The target is a Schlafen AlbA-2 domain-containing protein from Mytilus.

Target sequence: MSTSNHKVIIRNLTKSKSISDSNLKDSLFELLNMCIKISTLRNCIKIKKEKKQRYAVILLRNPNEVFEVLDRLKNRRSRNTLGFDFQALADKDVDIDVEMELPERYYRKGQYIGRETRQMEFKLGGGDYVRKYLKEDVLKYVCGYLNGRSTGTLFIGVNDDGHVVGVNCEEEDKIRREYIDQSIRAIKPPVDNKDYNVEFIPVEVNGKLRANCKVIEITVFKKKQLNRLFDSKGHVYMRREGSVSDFTAAEVQDWIFQNRPSKKCTLL

Starting minibinder sequence: DEVAELLALDSYGFYARYRNLTEREAREIAALLRRALAEAKDPSDRASLRFFLQFIEYRYGGKRGRFRYRI

All structures here were modeled, and every verdict on binding is a prediction drawn from a computed interface score, not a measurement.

## Step 1: Loop and strand

Asp10→Glu with Arg70→Met was predicted to impair binding relative to the reference, the best design so far and initially the starting one. The binder's loop residue Asp10 had hydrogen-bonded to target Gln119 and Thr151, and glutamate preserved those bonds. On the binder's strand, Arg70 had formed a salt bridge with target Asp97, whereas neutral methionine only grazed target Asp93. The binder also shifted, and its Tyr12 lost contact with target Phe67. The missing bridge was a plausible cost, but neither substitution was tested alone.

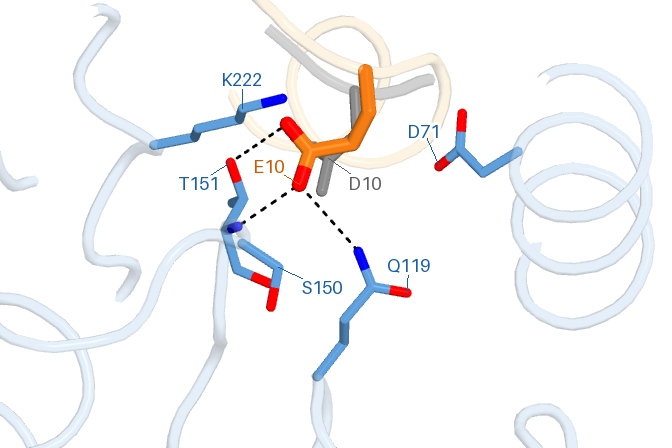
Asp10→Glu near target Asp71, Gln119, Thr151 and Lys222, with the old side chain gray, the new one orange and target residues blue. Only one of the repeated predictions is pictured each time, with dashes for its possible hydrogen bonds; the discussion ignores those that don't recur across predictions.

## Step 2: Position 10

Asp10→Leu was far inferior by the score, and the model could not place the binder confidently. Although the aspartate lay near the like charge of target Asp71, it hydrogen-bonded to Gln119 and to both the side chain and backbone of Thr151. Leucine's side chain cannot form such bonds, which probably outweighed any relief from repulsion.

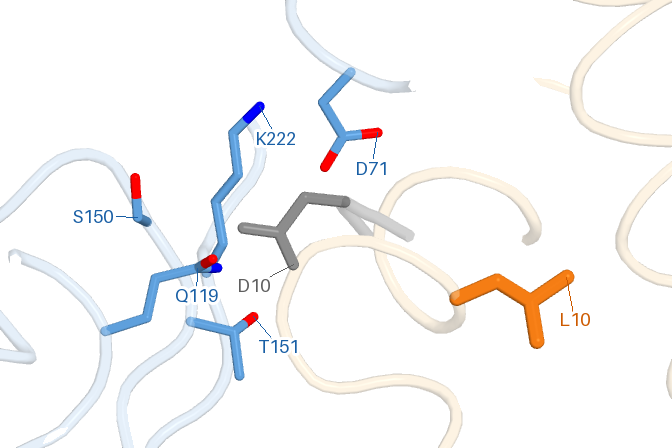
Asp10→Leu laid onto the reference pose, near target Asp71, Gln119, Thr151 and Lys222.

## Step 3: Positions 13 and 58

Together, Gly13→Ala and Tyr58→His were predicted to impair binding. In the binder's second helix, Gly13 had only brushed target Thr151 and Phe221, while alanine pressed against Thr151. In the fourth helix, histidine kept tyrosine's contact with target Leu102. However, binder Asp10 lost its hydrogen bonds to Thr151, and binder Leu9 left Phe221. The added methyl group may have displaced this loop, though histidine could also have contributed.

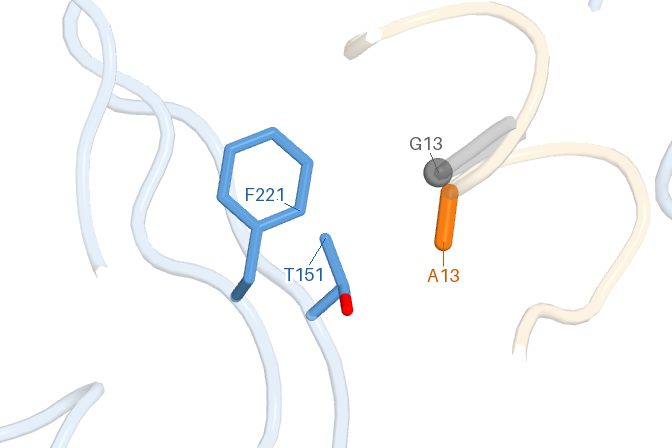
Gly13→Ala beside target Thr151 and Phe221.

## Step 4: Positions 10 and 51

The design carrying Asp10→Asn and Phe51→Val proved far inferior by the score and had no reliable pose. Asparagine retained aspartate's size but removed its charge and turned a hydrogen-bond acceptor into a donor. Valine shortened a fourth-helix side chain that had rested on target Phe67 and Leu70. Either change could have been responsible.

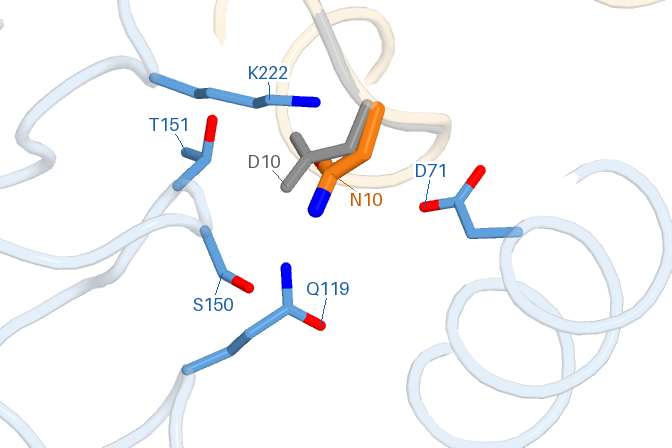
Asp10→Asn laid onto the reference pose, near target Asp71, Gln119, Thr151 and Lys222.

## Step 5: Position 51

On its own, Phe51→Asp was predicted to impair binding severely. No dependable complex emerged. The binder's phenyl ring had covered target Phe67 and Leu70, a hydrophobic helix face. Aspartate presumably gave up that packing while placing a charge where it would be costly to strip of water.

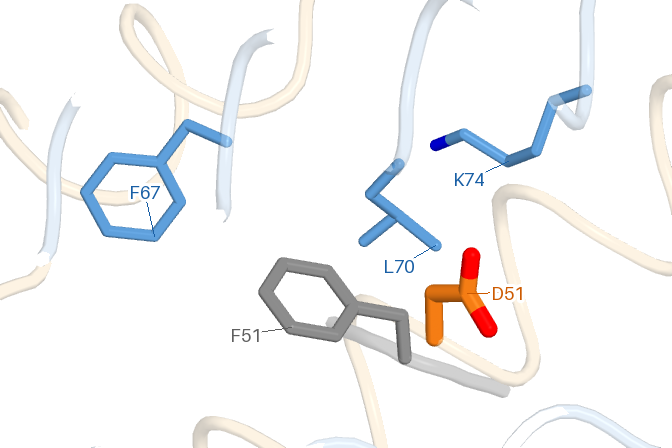
Phe51→Asp laid onto the reference pose, facing target Phe67, Leu70 and Lys74.

## Step 6: Position 11

Ser11→Asp left the design far inferior by the score, with its placement uncertain. At the start of the binder's second helix, serine had sat against target Phe67, hydrogen-bonded to Asp71 and Lys74, and made a further bond to Asp71 through its backbone. A small hydroxyl can partner both an acid and a base. A carboxylate might attract Lys74, but probably repelled Asp71.

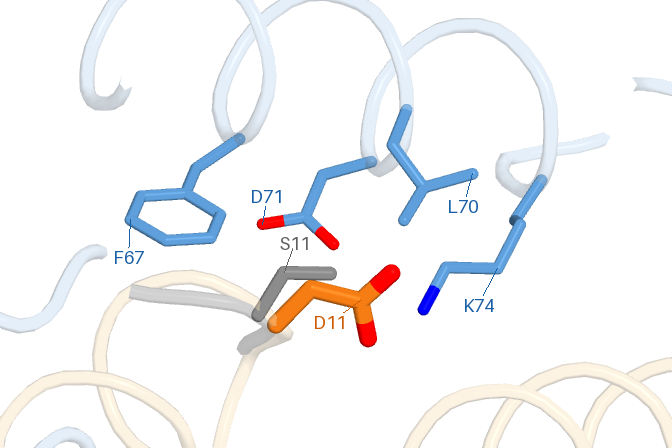
Ser11→Asp laid onto the reference pose, near target Phe67, Asp71 and Lys74.

## Step 7: Positions 17 and 69

Combining Arg17→Pro with Tyr69→Arg was predicted to impair binding greatly, and the pose became unreliable. Binder Arg17 had bonded to the backbone of target Lys194 and lain against Phe221; proline lacks that reach and could disturb the second helix. On the binder's strand, Tyr69 had contacted target Leu70 and Val98, a nonpolar surface likely to disfavor arginine's charge. The two effects could not be separated.

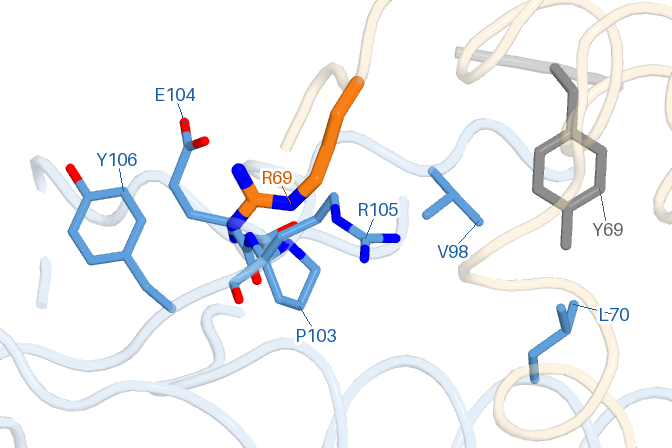
Tyr69→Arg laid onto the reference pose, near target Leu70, Val98 and Arg105.

## Step 8: Positions 17 and 58

Arg17→Tyr and Tyr58→Phe left predicted binding essentially unchanged, so the reference stayed. Tyrosine maintained the contact with target Phe221 but dropped the hydrogen bond to the Lys194 backbone. Phenylalanine still met target Leu102. Unless opposing effects canceled, neither that bond nor the hydroxyl of binder Tyr58 mattered much.

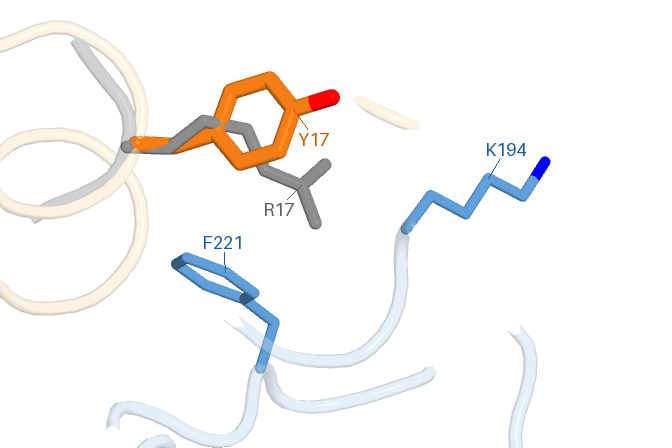
Arg17→Tyr beside target Lys194 and Phe221.

## Step 9: Position 58

By the score, Tyr58→Ile was far inferior, and it yielded no trustworthy pose. Both phenylalanine and histidine had preserved the contact with target Leu102, so hydrophobicity alone seemed insufficient. A flat ring may reach that leucine better, or suit the binder's helix better, than branched isoleucine. The single contact did not explain the size of the loss.

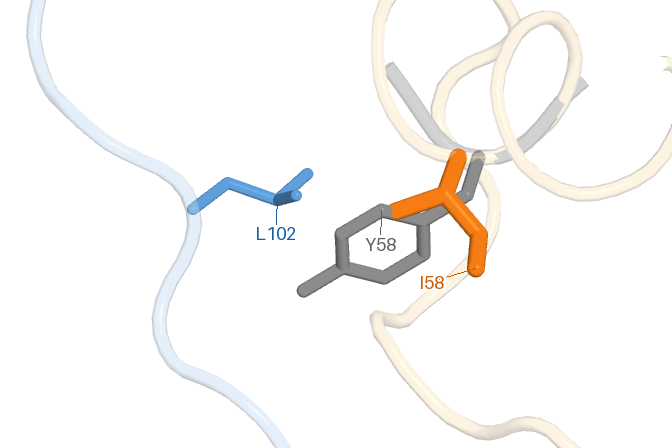
Tyr58→Ile laid onto the reference pose, beside target Leu102.

## Step 10: Positions 13 and 17

A large impairment of binding was predicted for Gly13→Thr with Arg17→Lys. The model found no convincing arrangement. Threonine added branched bulk where glycine had skimmed target Thr151 and Phe221, while lysine kept the charge but lost arginine's flat end group. Since position 17 had accepted tyrosine and Gly13→Ala had accompanied a loss, crowding at position 13 was the likelier cause, though unproven.

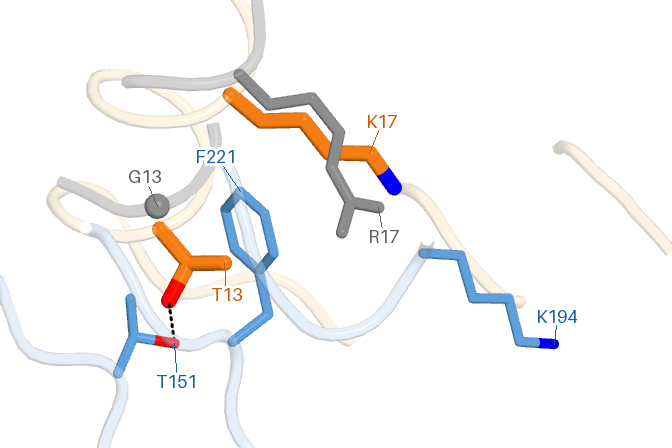
Gly13→Thr and Arg17→Lys with target Thr151, Lys194 and Phe221.

## Step 11: Positions 68 and 69

Arg68→Asn with Tyr69→Trp was inferior by the score. Binder Arg68 had formed a salt bridge with target Glu99, and Tyr69 had touched target Leu70 and Val98; neither replacement held a lasting contact. The backbone hydrogen bond between binder Phe67 and target Met100 also disappeared. The binder's strand appeared to loosen, through the lost charge, the larger ring or both.

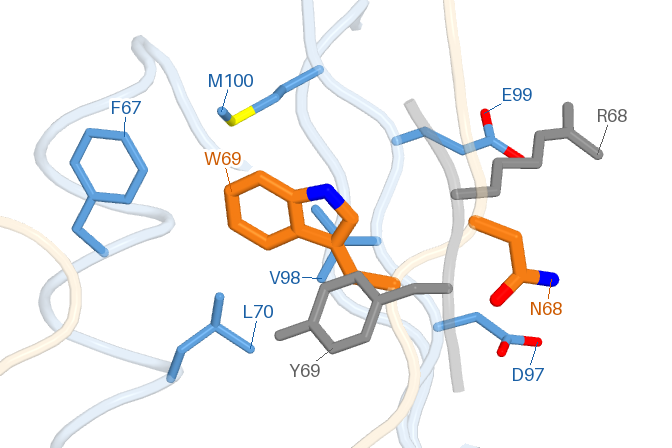
Tyr69→Trp and Arg68→Asn near target Leu70, Val98, Glu99 and Met100.

## Step 12: Position 12

Tyr12→Trp was predicted to improve binding and became the reference. In the binder's second helix, tyrosine had contacted target Asn64, Phe67, Gln119, Thr151 and Thr153. Tryptophan gave up Asn64 and Gln119 in this model but reached Phe155, and it still hydrogen-bonded to Thr153. Its broader ring probably filled this partly aromatic site better while retaining a polar group. Elsewhere, binder Arg50 gained a salt bridge with target Asp93.

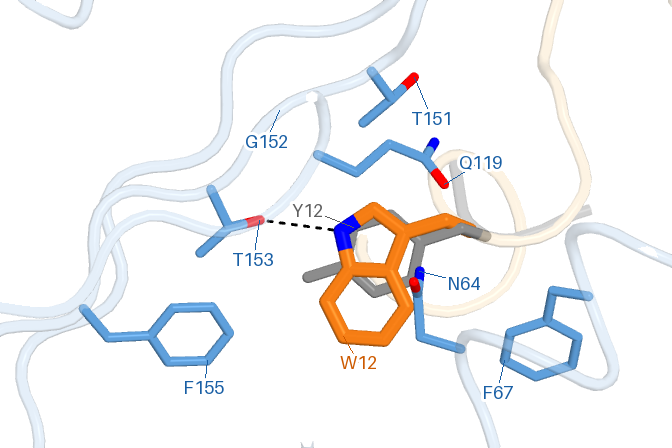
Tyr12→Trp among target Phe67, Thr151, Thr153 and Phe155.

## Step 13: Position 70

Against the new reference, Arg70→Gly was far inferior by the score and could not be docked with confidence. Despite the nearby positive charge of target Arg11, the binder's arginine had bridged to Asp95 and Asp97. Glycine removed both bridges and may also have made the strand too flexible. The loss seen with methionine in step 1 was consistent with a need for positive charge here.

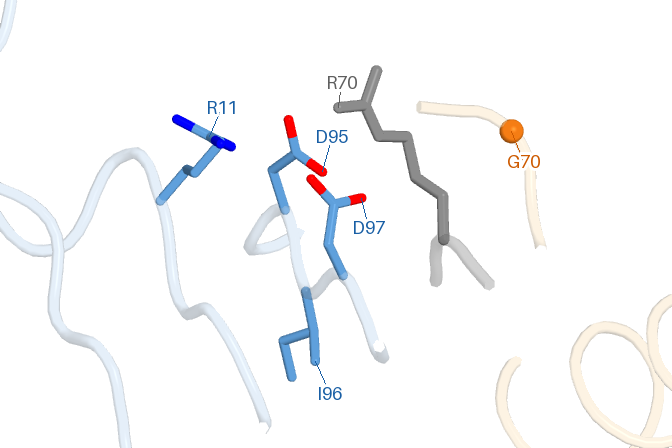
Arg70→Gly laid onto the reference pose, near target Arg11, Asp95 and Asp97.

## Step 14: Positions 11 and 68

Ser11→Asp, now paired with Arg68→Ser, was predicted to impair binding sharply. The pose was again doubtful. Aspartate replaced the hydroxyl that had bonded to target Asp71 and Lys74, and serine removed the charge that had paired with target Glu99. Because Ser11→Asp alone had been so damaging in step 6, this result said little about position 68.

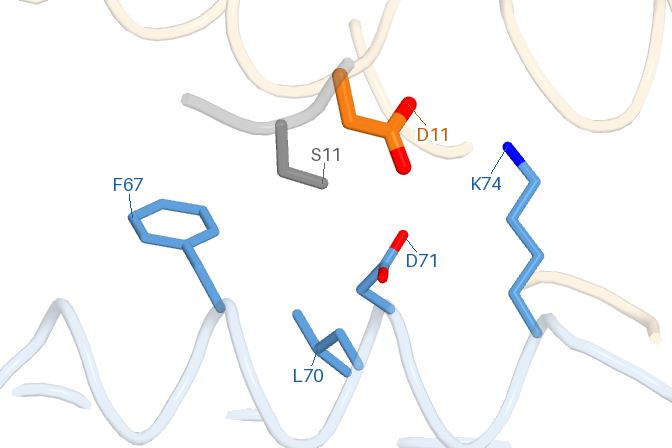
Ser11→Asp with target Phe67, Leu70, Asp71 and Lys74.

## Step 15: Position 12

Trp12→Ile produced a design far inferior by the score. Isoleucine still touched target Phe67 and Thr151 and picked up Glu68 and a backbone bond to Asp71, but it lost Phe155 and the hydrogen bond to Thr153. Binder Asp10 also lost its bond to target Gln119, and new contacts elsewhere did not compensate. The site seemed to favor a large ring bearing a hydrogen-bonding group, as both tyrosine and tryptophan had offered.

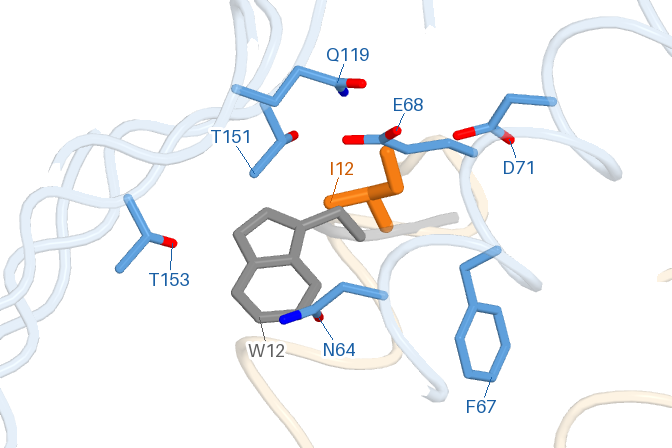
Trp12→Ile among target Phe67, Glu68, Asp71, Thr151 and Thr153.

## Step 16: Positions 66 and 69

Arg66→Pro with Tyr69→Phe was predicted to improve binding greatly, and both were carried into the reference. In the loop before the binder's strand, Arg66 had bridged to target Glu99 but lain near positively charged Lys7; proline simply rested against Glu99. Phenylalanine kept tyrosine's packing with target Leu70 and Val98 and its backbone bond to Val98. Binder Arg59 also came to lie against target Arg105.

These modest contact changes did not account for so large a gain. Proline may have stiffened the loop and relieved repulsion, and phenylalanine may have spared a hydroxyl from burial, but neither was tested separately.

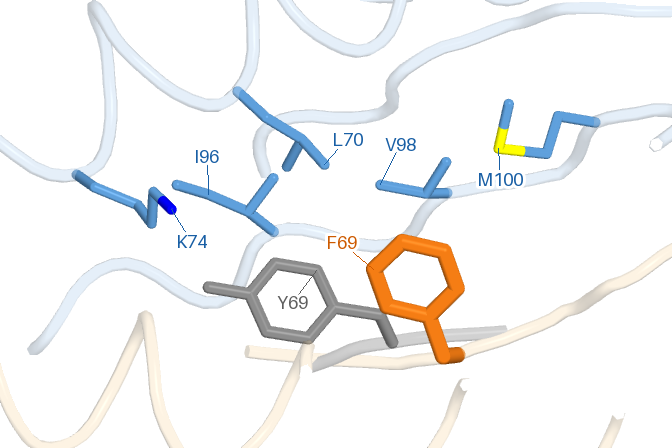
Tyr69→Phe near target Leu70, Ile96, Val98 and Met100.

## Step 17: Positions 9 and 11

The pair Leu9→Tyr and Ser11→Glu was far inferior by the score. Tyrosine kept the binder loop's contact with target Phe221. Glutamate formed a salt bridge with target Lys74 but lost serine's bonds to Asp71. Meanwhile, binder Ser44 and Ser48 lost their bonds to Lys74, and Phe51 left target Phe67. The new bridge may have come at the fourth helix's expense, which would fit the poor results with aspartate here, although Tyr9 could have contributed.

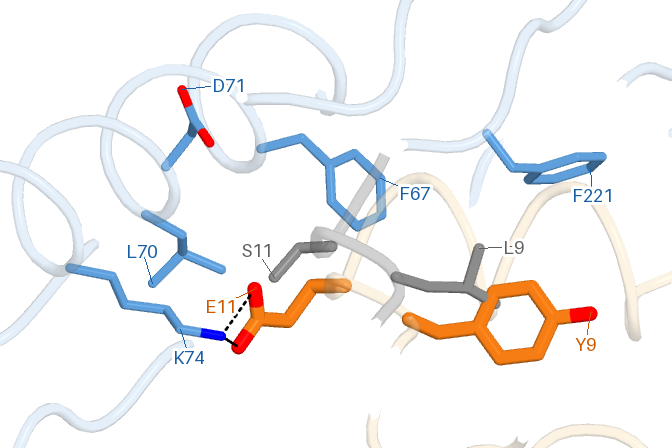
Ser11→Glu and Leu9→Tyr with target Phe67, Asp71, Lys74 and Phe221.

## The final design and the target's preferences

The best design came from step 16 and carried Tyr12→Trp, Arg66→Pro and Tyr69→Phe. It was far superior to the start by the score, with a confidently modeled interface.

Final sequence: DEVAELLALDSWGFYARYRNLTEREAREIAALLRRALAEAKDPSDRASLRFFLQFIEYRYGGKRGPFRFRI

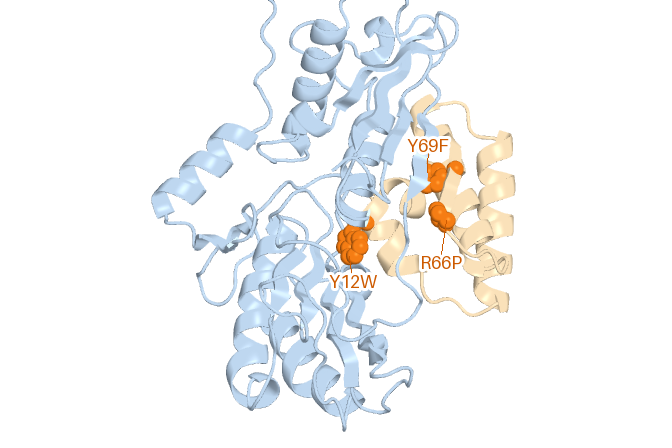
The final complex, with the target pale blue, the binder pale orange and side chains that differ from the start as orange spheres.

The predictions favored aromatic side chains on the target's hydrophobic surfaces: tryptophan at binder position 12 between target Phe67, Thr153 and Phe155, phenylalanine at 51 against target Phe67 and Leu70, and tyrosine or phenylalanine at 58 against target Leu102. Beside these, they favored small residues, with binder Asp10 bonding to target Thr151, Ser11 serving both Asp71 and Lys74, and, less certainly, Gly13 leaving room for Thr151.

Along the target's strand from Ile96 to Met100, the favored binder combined backbone pairing with alternating chemistry. Its Phe67, Phe69 and Ile71 met hydrophobic residues, while Arg70 met Asp95 and Asp97 and, on weaker evidence of benefit, Arg68 met Glu99. Pro66 and Phe69 were supported only as a pair.

The predictions argued against acids at binder positions 11 and 51, isoleucine at 12 or 58, leucine at 10 and glycine at 70. Designs with a larger residue at 13, or with arginine or tryptophan at 69, also fared poorly, although always alongside another substitution.